# Shaping a minibinder against ribosomal-protein-serine acetyltransferase

The target, ribosomal-protein-serine acetyltransferase: MFPFQVNESIVINLIQPQERDELYTLIDENRMHLREWLLWVDKRQSPEDLDPVIEMWKQNYEDQNGIDAGLWFDGKLVGMIALHYIDWKNKVTSIGYFLAASAEGQGIITKSITRLLDVLFNEMKLNRVIIQCAETNLKSRSIPERVGFINEGISREAQWLHDHYENIVTYSMLSSDWNR

The starting binder, 64 residues long: DDDDDDDDEWLSRYPRALLDVLEDNPFGRRDRHNRRAFFSFLGYFRRKYGEERFRRLLRLIRRQ

The site centered on a helical stretch of the target bearing P52, E55, M56 and Q59, and extended to K43, Y85, D87 and Q132. The binder met it with its first two helices and the loop between them. All structures and binding effects here are computed, and only experiments could confirm them.

Each design was built on the reference, the best binder so far, which was initially the starting sequence. Swaps always refer to binder positions.

## The helical face and the polar patch around H84

Design 1 swapped H to M at position 33 and F to W at 41. H33 had rested against target Y85 and D87, and F41 against target E55, M56 and Q59. This binder was predicted to underperform the reference by a wide margin. It found no reliable placement, perhaps because tryptophan was too bulky or methionine lacked a ring.

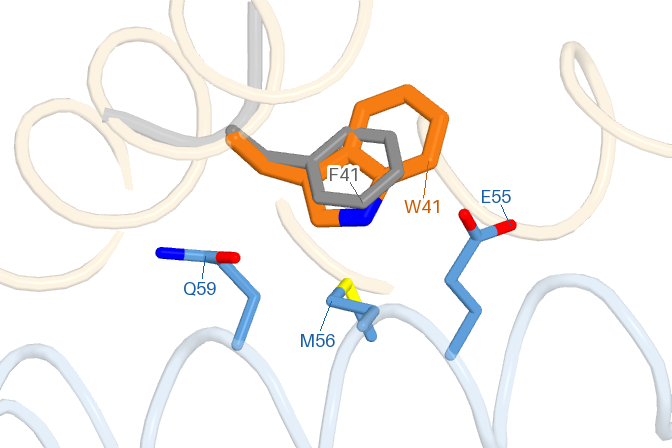
F41W beside target E55, M56 and Q59, with the old side chain gray, the new one orange and target residues blue. Each close-up shows one of several predicted models, with close polar atoms joined by dashes; only those that persist from model to model count as bonds in the text.

Design 2 changed R to K at position 13, A to S at 17, F to A at 27 and F to L at 41. On the target, R13 had contacted E48, D49 and P52, A17 had met P52 and M56, F27 had touched Q132, and F41 had lain along E55, M56 and Q59. According to the prediction, the variant bound far worse. Its position was again uncertain, and removing two aromatic rings may have cost too much surface.

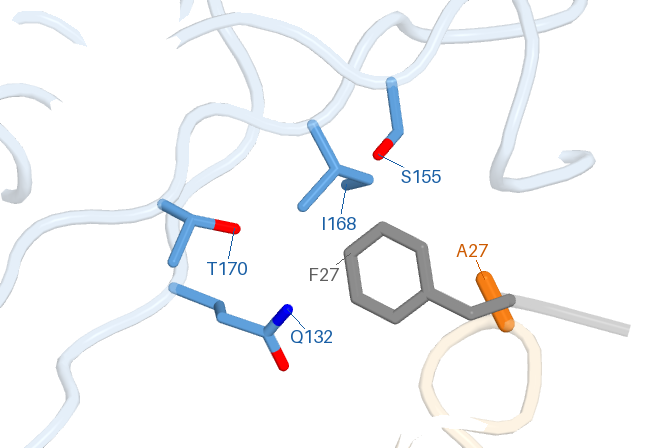
F27A, overlaid on the earlier pose, near target Q132, S155, I168 and T170.

Design 3 swapped R to Q at position 36 and A to Q at 37. R36 had hydrogen-bonded to target N65, while A37 only grazed target N60. The binder was expected to stick better, and it became the reference. Q36 made little contact, but Q37 settled against target N60 and hydrogen-bonded to the backbone of N65 and H84. Its amide, able to both donate and accept hydrogen bonds, probably suited that exposed backbone.

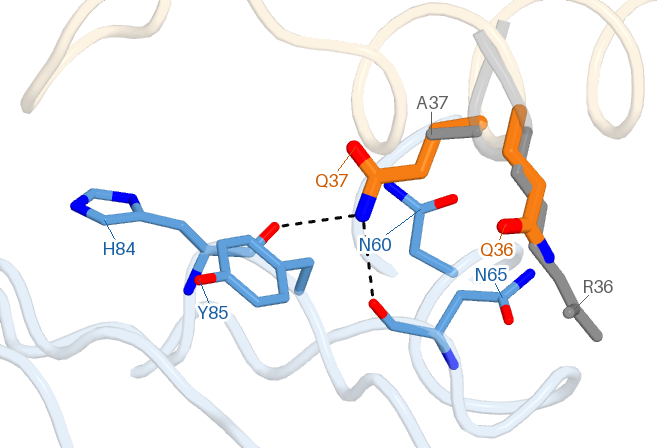
A37Q and R36Q with target N60, N65, H84 and Y85.

Design 4 changed H to Y at position 33, which lay against target Y85 and D87, and N to R at 34, which had no lasting contact. Predicted affinity rose, and both swaps were kept. Y33 preserved the packing and added a hydrogen bond to target D87, while R34 hydrogen-bonded to the side chain and backbone of target H84. The longer reach of either could have helped.

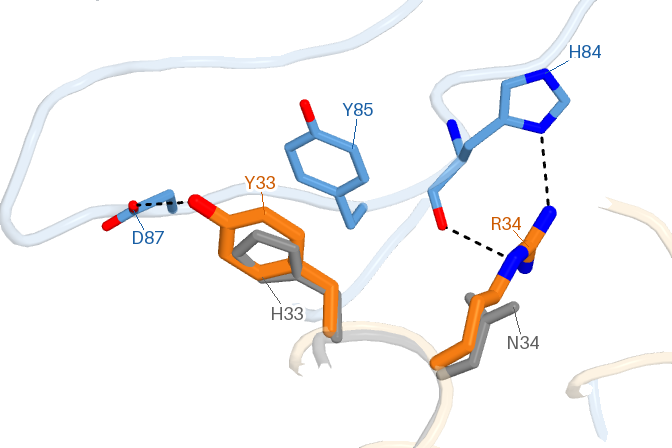
H33Y and N34R with target H84, Y85 and D87.

## Around M56, the binder's loop and E55

Design 5 swapped D to P at position 5, S to R at 12, V to L at 21 and E to A at 52. Only V21 had steadily touched the target, at M56. This binder outperformed the reference in the prediction and replaced it. L21 still met M56, the other three stayed clear, and binder E23 lost a salt bridge to target K43. Leucine may have fitted the methionine more snugly, but the contacts did not explain the gain.

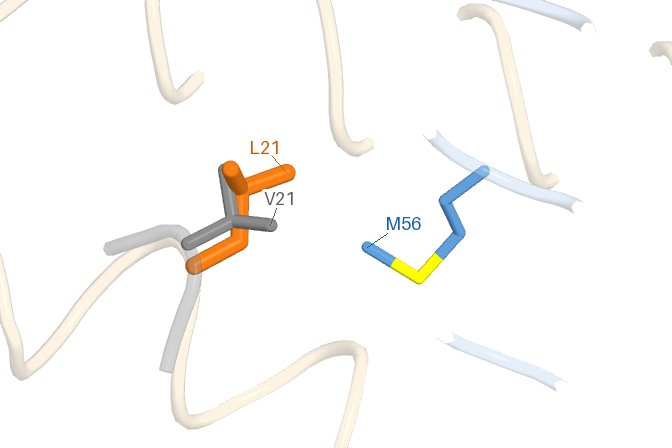
V21L beside target M56.

Design 6 changed F to P at position 27 and R to A at 32. F27 had leaned on target Q132 and I168, and R32 had formed a salt bridge with target D87. Predicted binding was about the same, so the reference stayed. Both new residues lost contact, but binder E23, D24 and R30 picked up target K43, L39 and H84, respectively, possibly compensating.

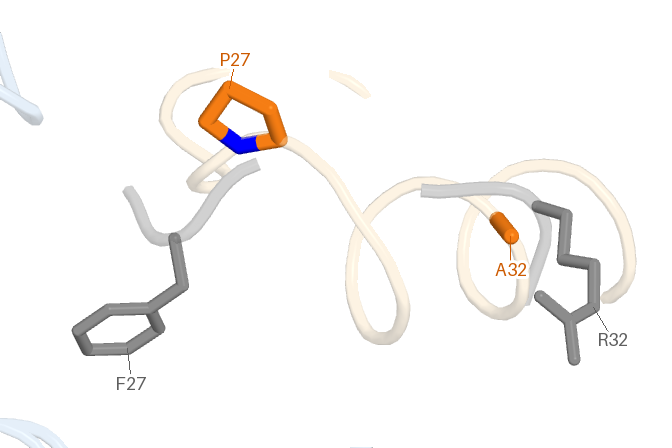
F27P and R32A, with the old binder overlaid on the new pose and no target residue close enough to draw.

Design 7 swapped R to F at position 29, which had no steady partner, and Y to F at 49, which had hydrogen-bonded to target E55. The binder was expected to stick far less well. F29 found no partner, F49 touched E55 without the hydrogen bond, and binder R34 lost a bond to target H84. The tyrosine hydroxyl probably mattered, though it was not tested alone.

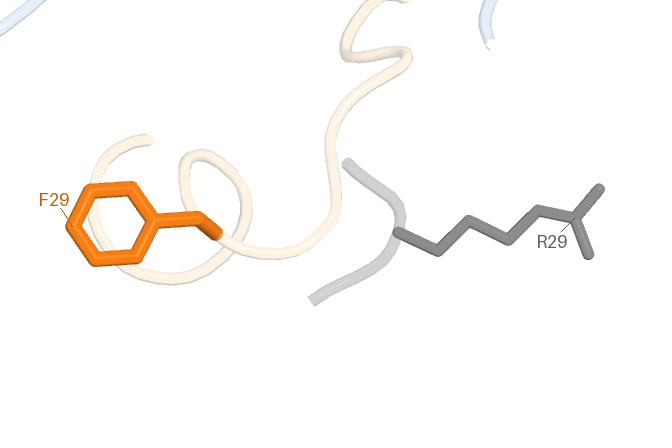
R29F, with the old binder overlaid on the new pose and no target residue close enough to draw.

Design 8 changed P to S at position 26 and Q to A at 37. P26 had brushed target A158, Q159 and I168, while Q37 had bonded to the target backbone at N65 and H84. Computed affinity fell. S26 only skimmed the target, A37 could not make those bonds, and binder R32 and R34 lost their links to target D87 and H84. Q37 may have been steadying its neighbors.

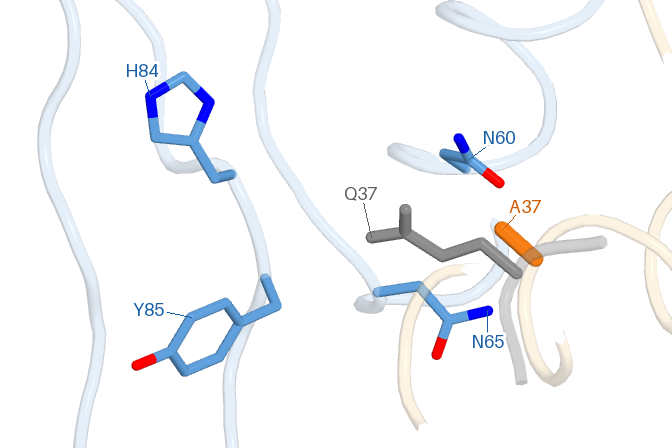
Q37A with target N60, N65, H84 and Y85.

## The charged contacts at K43, E55 and D87

Design 9 swapped R to W at position 16, D to Y at 20, D to W at 24 and Q to N at 36. D20 had formed salt bridges with target K43 and R44, and D24 with K43. R16 and Q36 had only grazed the target. The binder fell far short of the reference in the prediction. W16 reached target K43 and Y20 reached W40, while W24 and N36 had no steady partner. Aromatic packing seemed a poor substitute for charge pairing here.

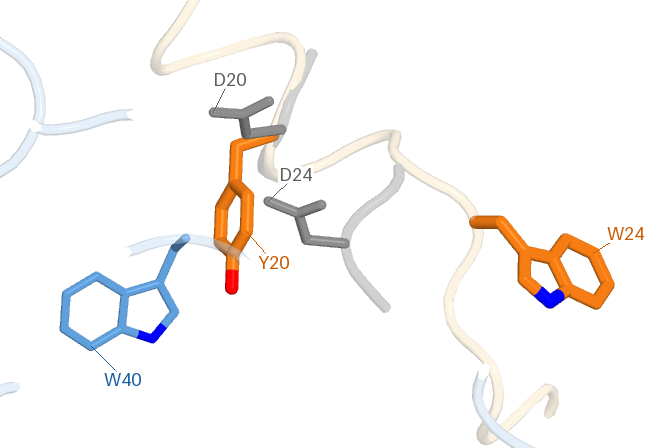
D24W and D20Y, with the old binder overlaid on the new pose, near target W40.

Design 10 changed L to V at position 21, next to target M56, and Y to K at 49, which had bonded to target E55. The variant was predicted to bind far worse. V21 still touched M56, but K49 never engaged E55 despite its opposite charge. Binder K48 also lost its salt bridge to E55, and R34 its bonds to target H84. As in design 7, a well-placed hydroxyl may have been missed.

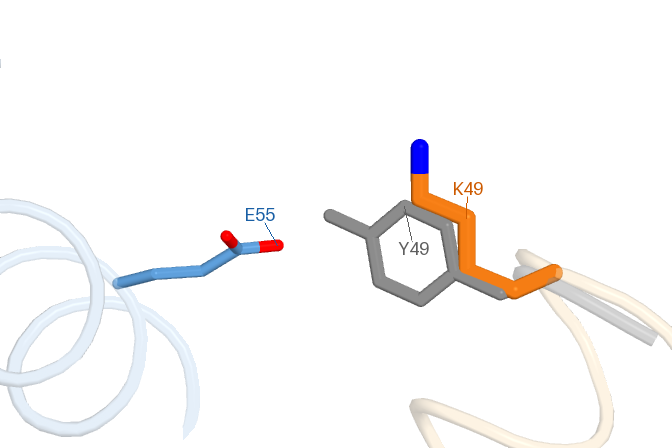
Y49K beside target E55.

Design 11 swapped P to S at position 26, at the fringe of the interface, and Y to R at 33, which had met target Y85 and hydrogen-bonded to D87. The binder was expected to stick less well. R33 kept both partners and formed a salt bridge with D87, while S26 remained peripheral. The contacts did not account for the drop.

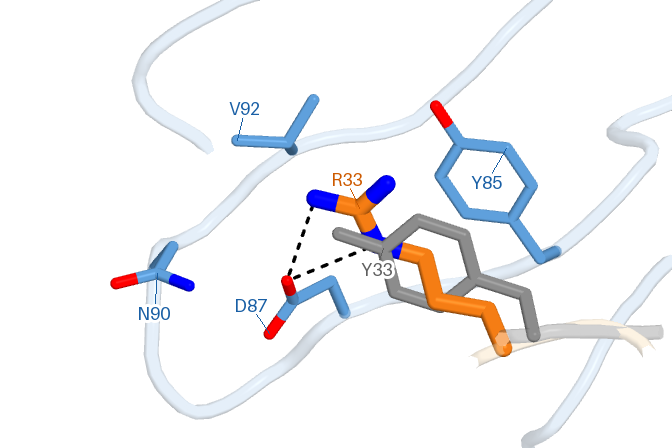
Y33R with target Y85, D87, N90 and V92.

Design 12 changed Y to H at position 33, R to N at 34, Q to F at 37 and Y to F at 44. These had hydrogen-bonded, respectively, to target D87, H84, the backbone of N65 and H84, and E55. Predicted affinity dropped sharply. No dependable binding arrangement emerged, plausibly because so many polar anchors changed together.

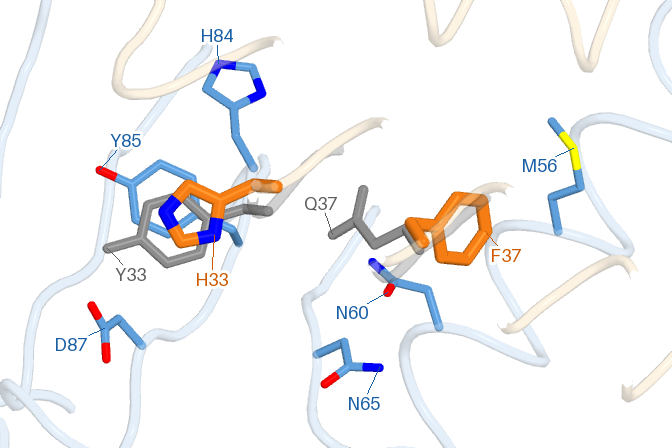
Q37F and Y33H with target M56, N60, N65, H84, Y85 and D87.

Design 13 swapped R to E at position 32, the partner of target D87, and Q to A at 37, which had gripped the target backbone. This binder greatly underperformed the reference in the prediction. E32 made no steady contact, A37 only brushed target N60, and binder R34 again let go of target H84. Since alanine at 32 had been tolerated in design 6, repulsion from D87 may have compounded the loss of Q37.

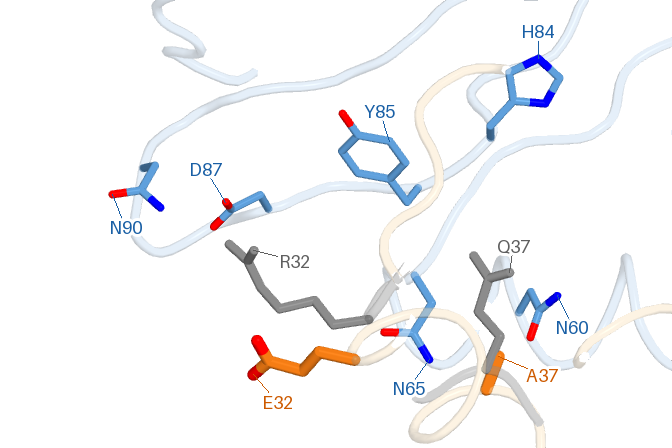
Q37A and R32E with target N60, N65, H84, Y85, D87 and N90.

## The binder's loop and the start of its second helix

Design 14 changed E to R at position 9, which had no steady contact, and F to P at 27, which had rested on target Q132 and I168. Predicted binding hardly differed, and the reference stayed. R9 remained free and P27 only grazed target A158. As in design 6, binder E23 and R30 gained contacts with target K43 and H84, perhaps offsetting the lost ring.

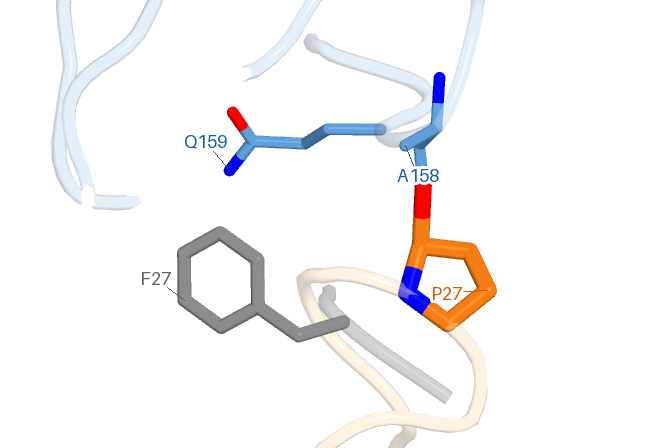
F27P, with the old binder overlaid on the new pose, near target A158 and Q159.

Design 15 swapped P to S at position 26 and F to P at 27, the former having skimmed the target and the latter having touched its Q132 and I168. The binder was expected to stick better, and it became the reference. P27 nestled against target Q132, Q159 and I168. Binder N25 hydrogen-bonded to the backbone of target W160, and the binder's G28 backbone to target S94 and Q132, although R32 and R34 lost their bonds. Neither swap had appeared in an improved design before, suggesting that together they reshaped the loop by shifting its rigid proline along.

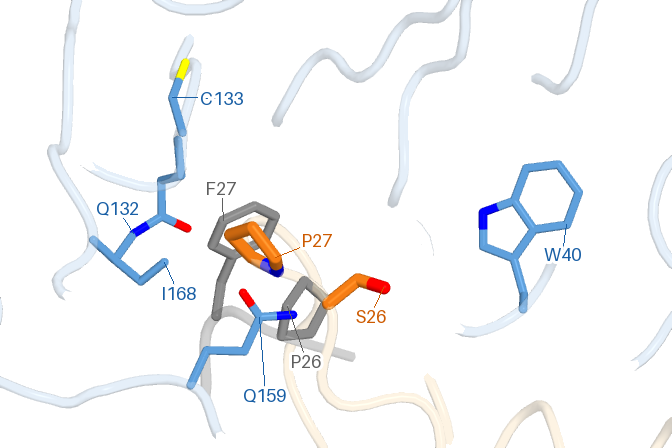
F27P and P26S with target W40, Q132, C133, Q159 and I168.

Design 16 changed D to A at position 31 and R to Q at 35, neither in steady contact with the target. Computed affinity was essentially unchanged, and the swaps were not kept. Both positions stayed out of the interface, which likely explained their tolerance, though binder N25 gained a hydrogen bond to target Q159.

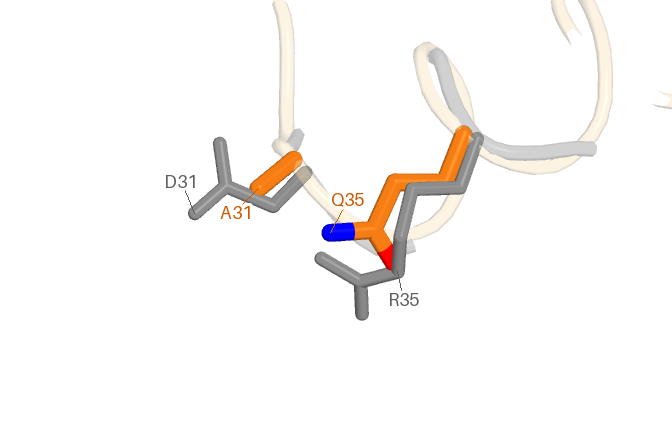
D31A and R35Q, with no target residue close enough to draw.

## What the target favors

The best binder was design 15, which also carried the swaps from designs 3, 4 and 5: DDDDPDDDEWLRRYPRALLDLLEDNSPGRRDRYRRQQFFSFLGYFRRKYGEARFRRLLRLIRRQ

It was predicted to bind far better than the start, with a confidently modelled interface.

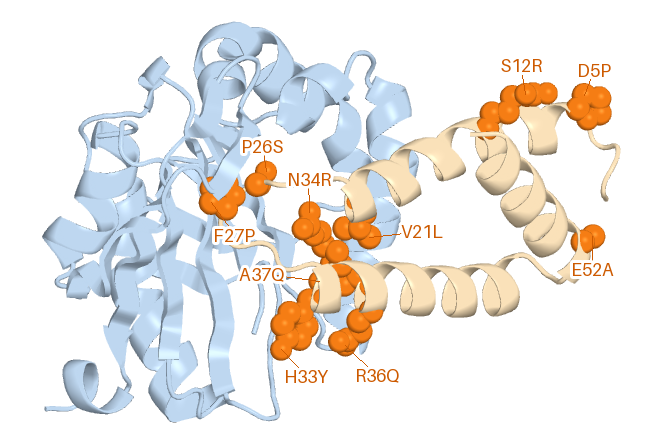
The final complex, with the target pale blue, the binder pale orange and side chains that differ from the start as orange spheres.

Because swaps came in groups, each position's role is an inference. On the target's helical face, the predictions favored binder F41 across E55, M56 and Q59, with Y14, Y44, Y49 and K48 offering hydroxyls and a positive charge to E55. Binder A17 and L18 supplied nonpolar surface for target P52 and M56, and acidic D20 paired with target K43 and R44.

Farther along, they favored binder Q37 for the target backbone at N65 and H84, and Y33 for target Y85 and D87. In the binder's loop, they preferred S26 and P27 together, with N25 and G28 hydrogen-bonding to the target's strands.

The predictions argued against removing the hydroxyl at binder position 49, replacing F41 or Q37, trading the acids at 20 and 24 for aromatics, and putting an acid at 32, near target D87.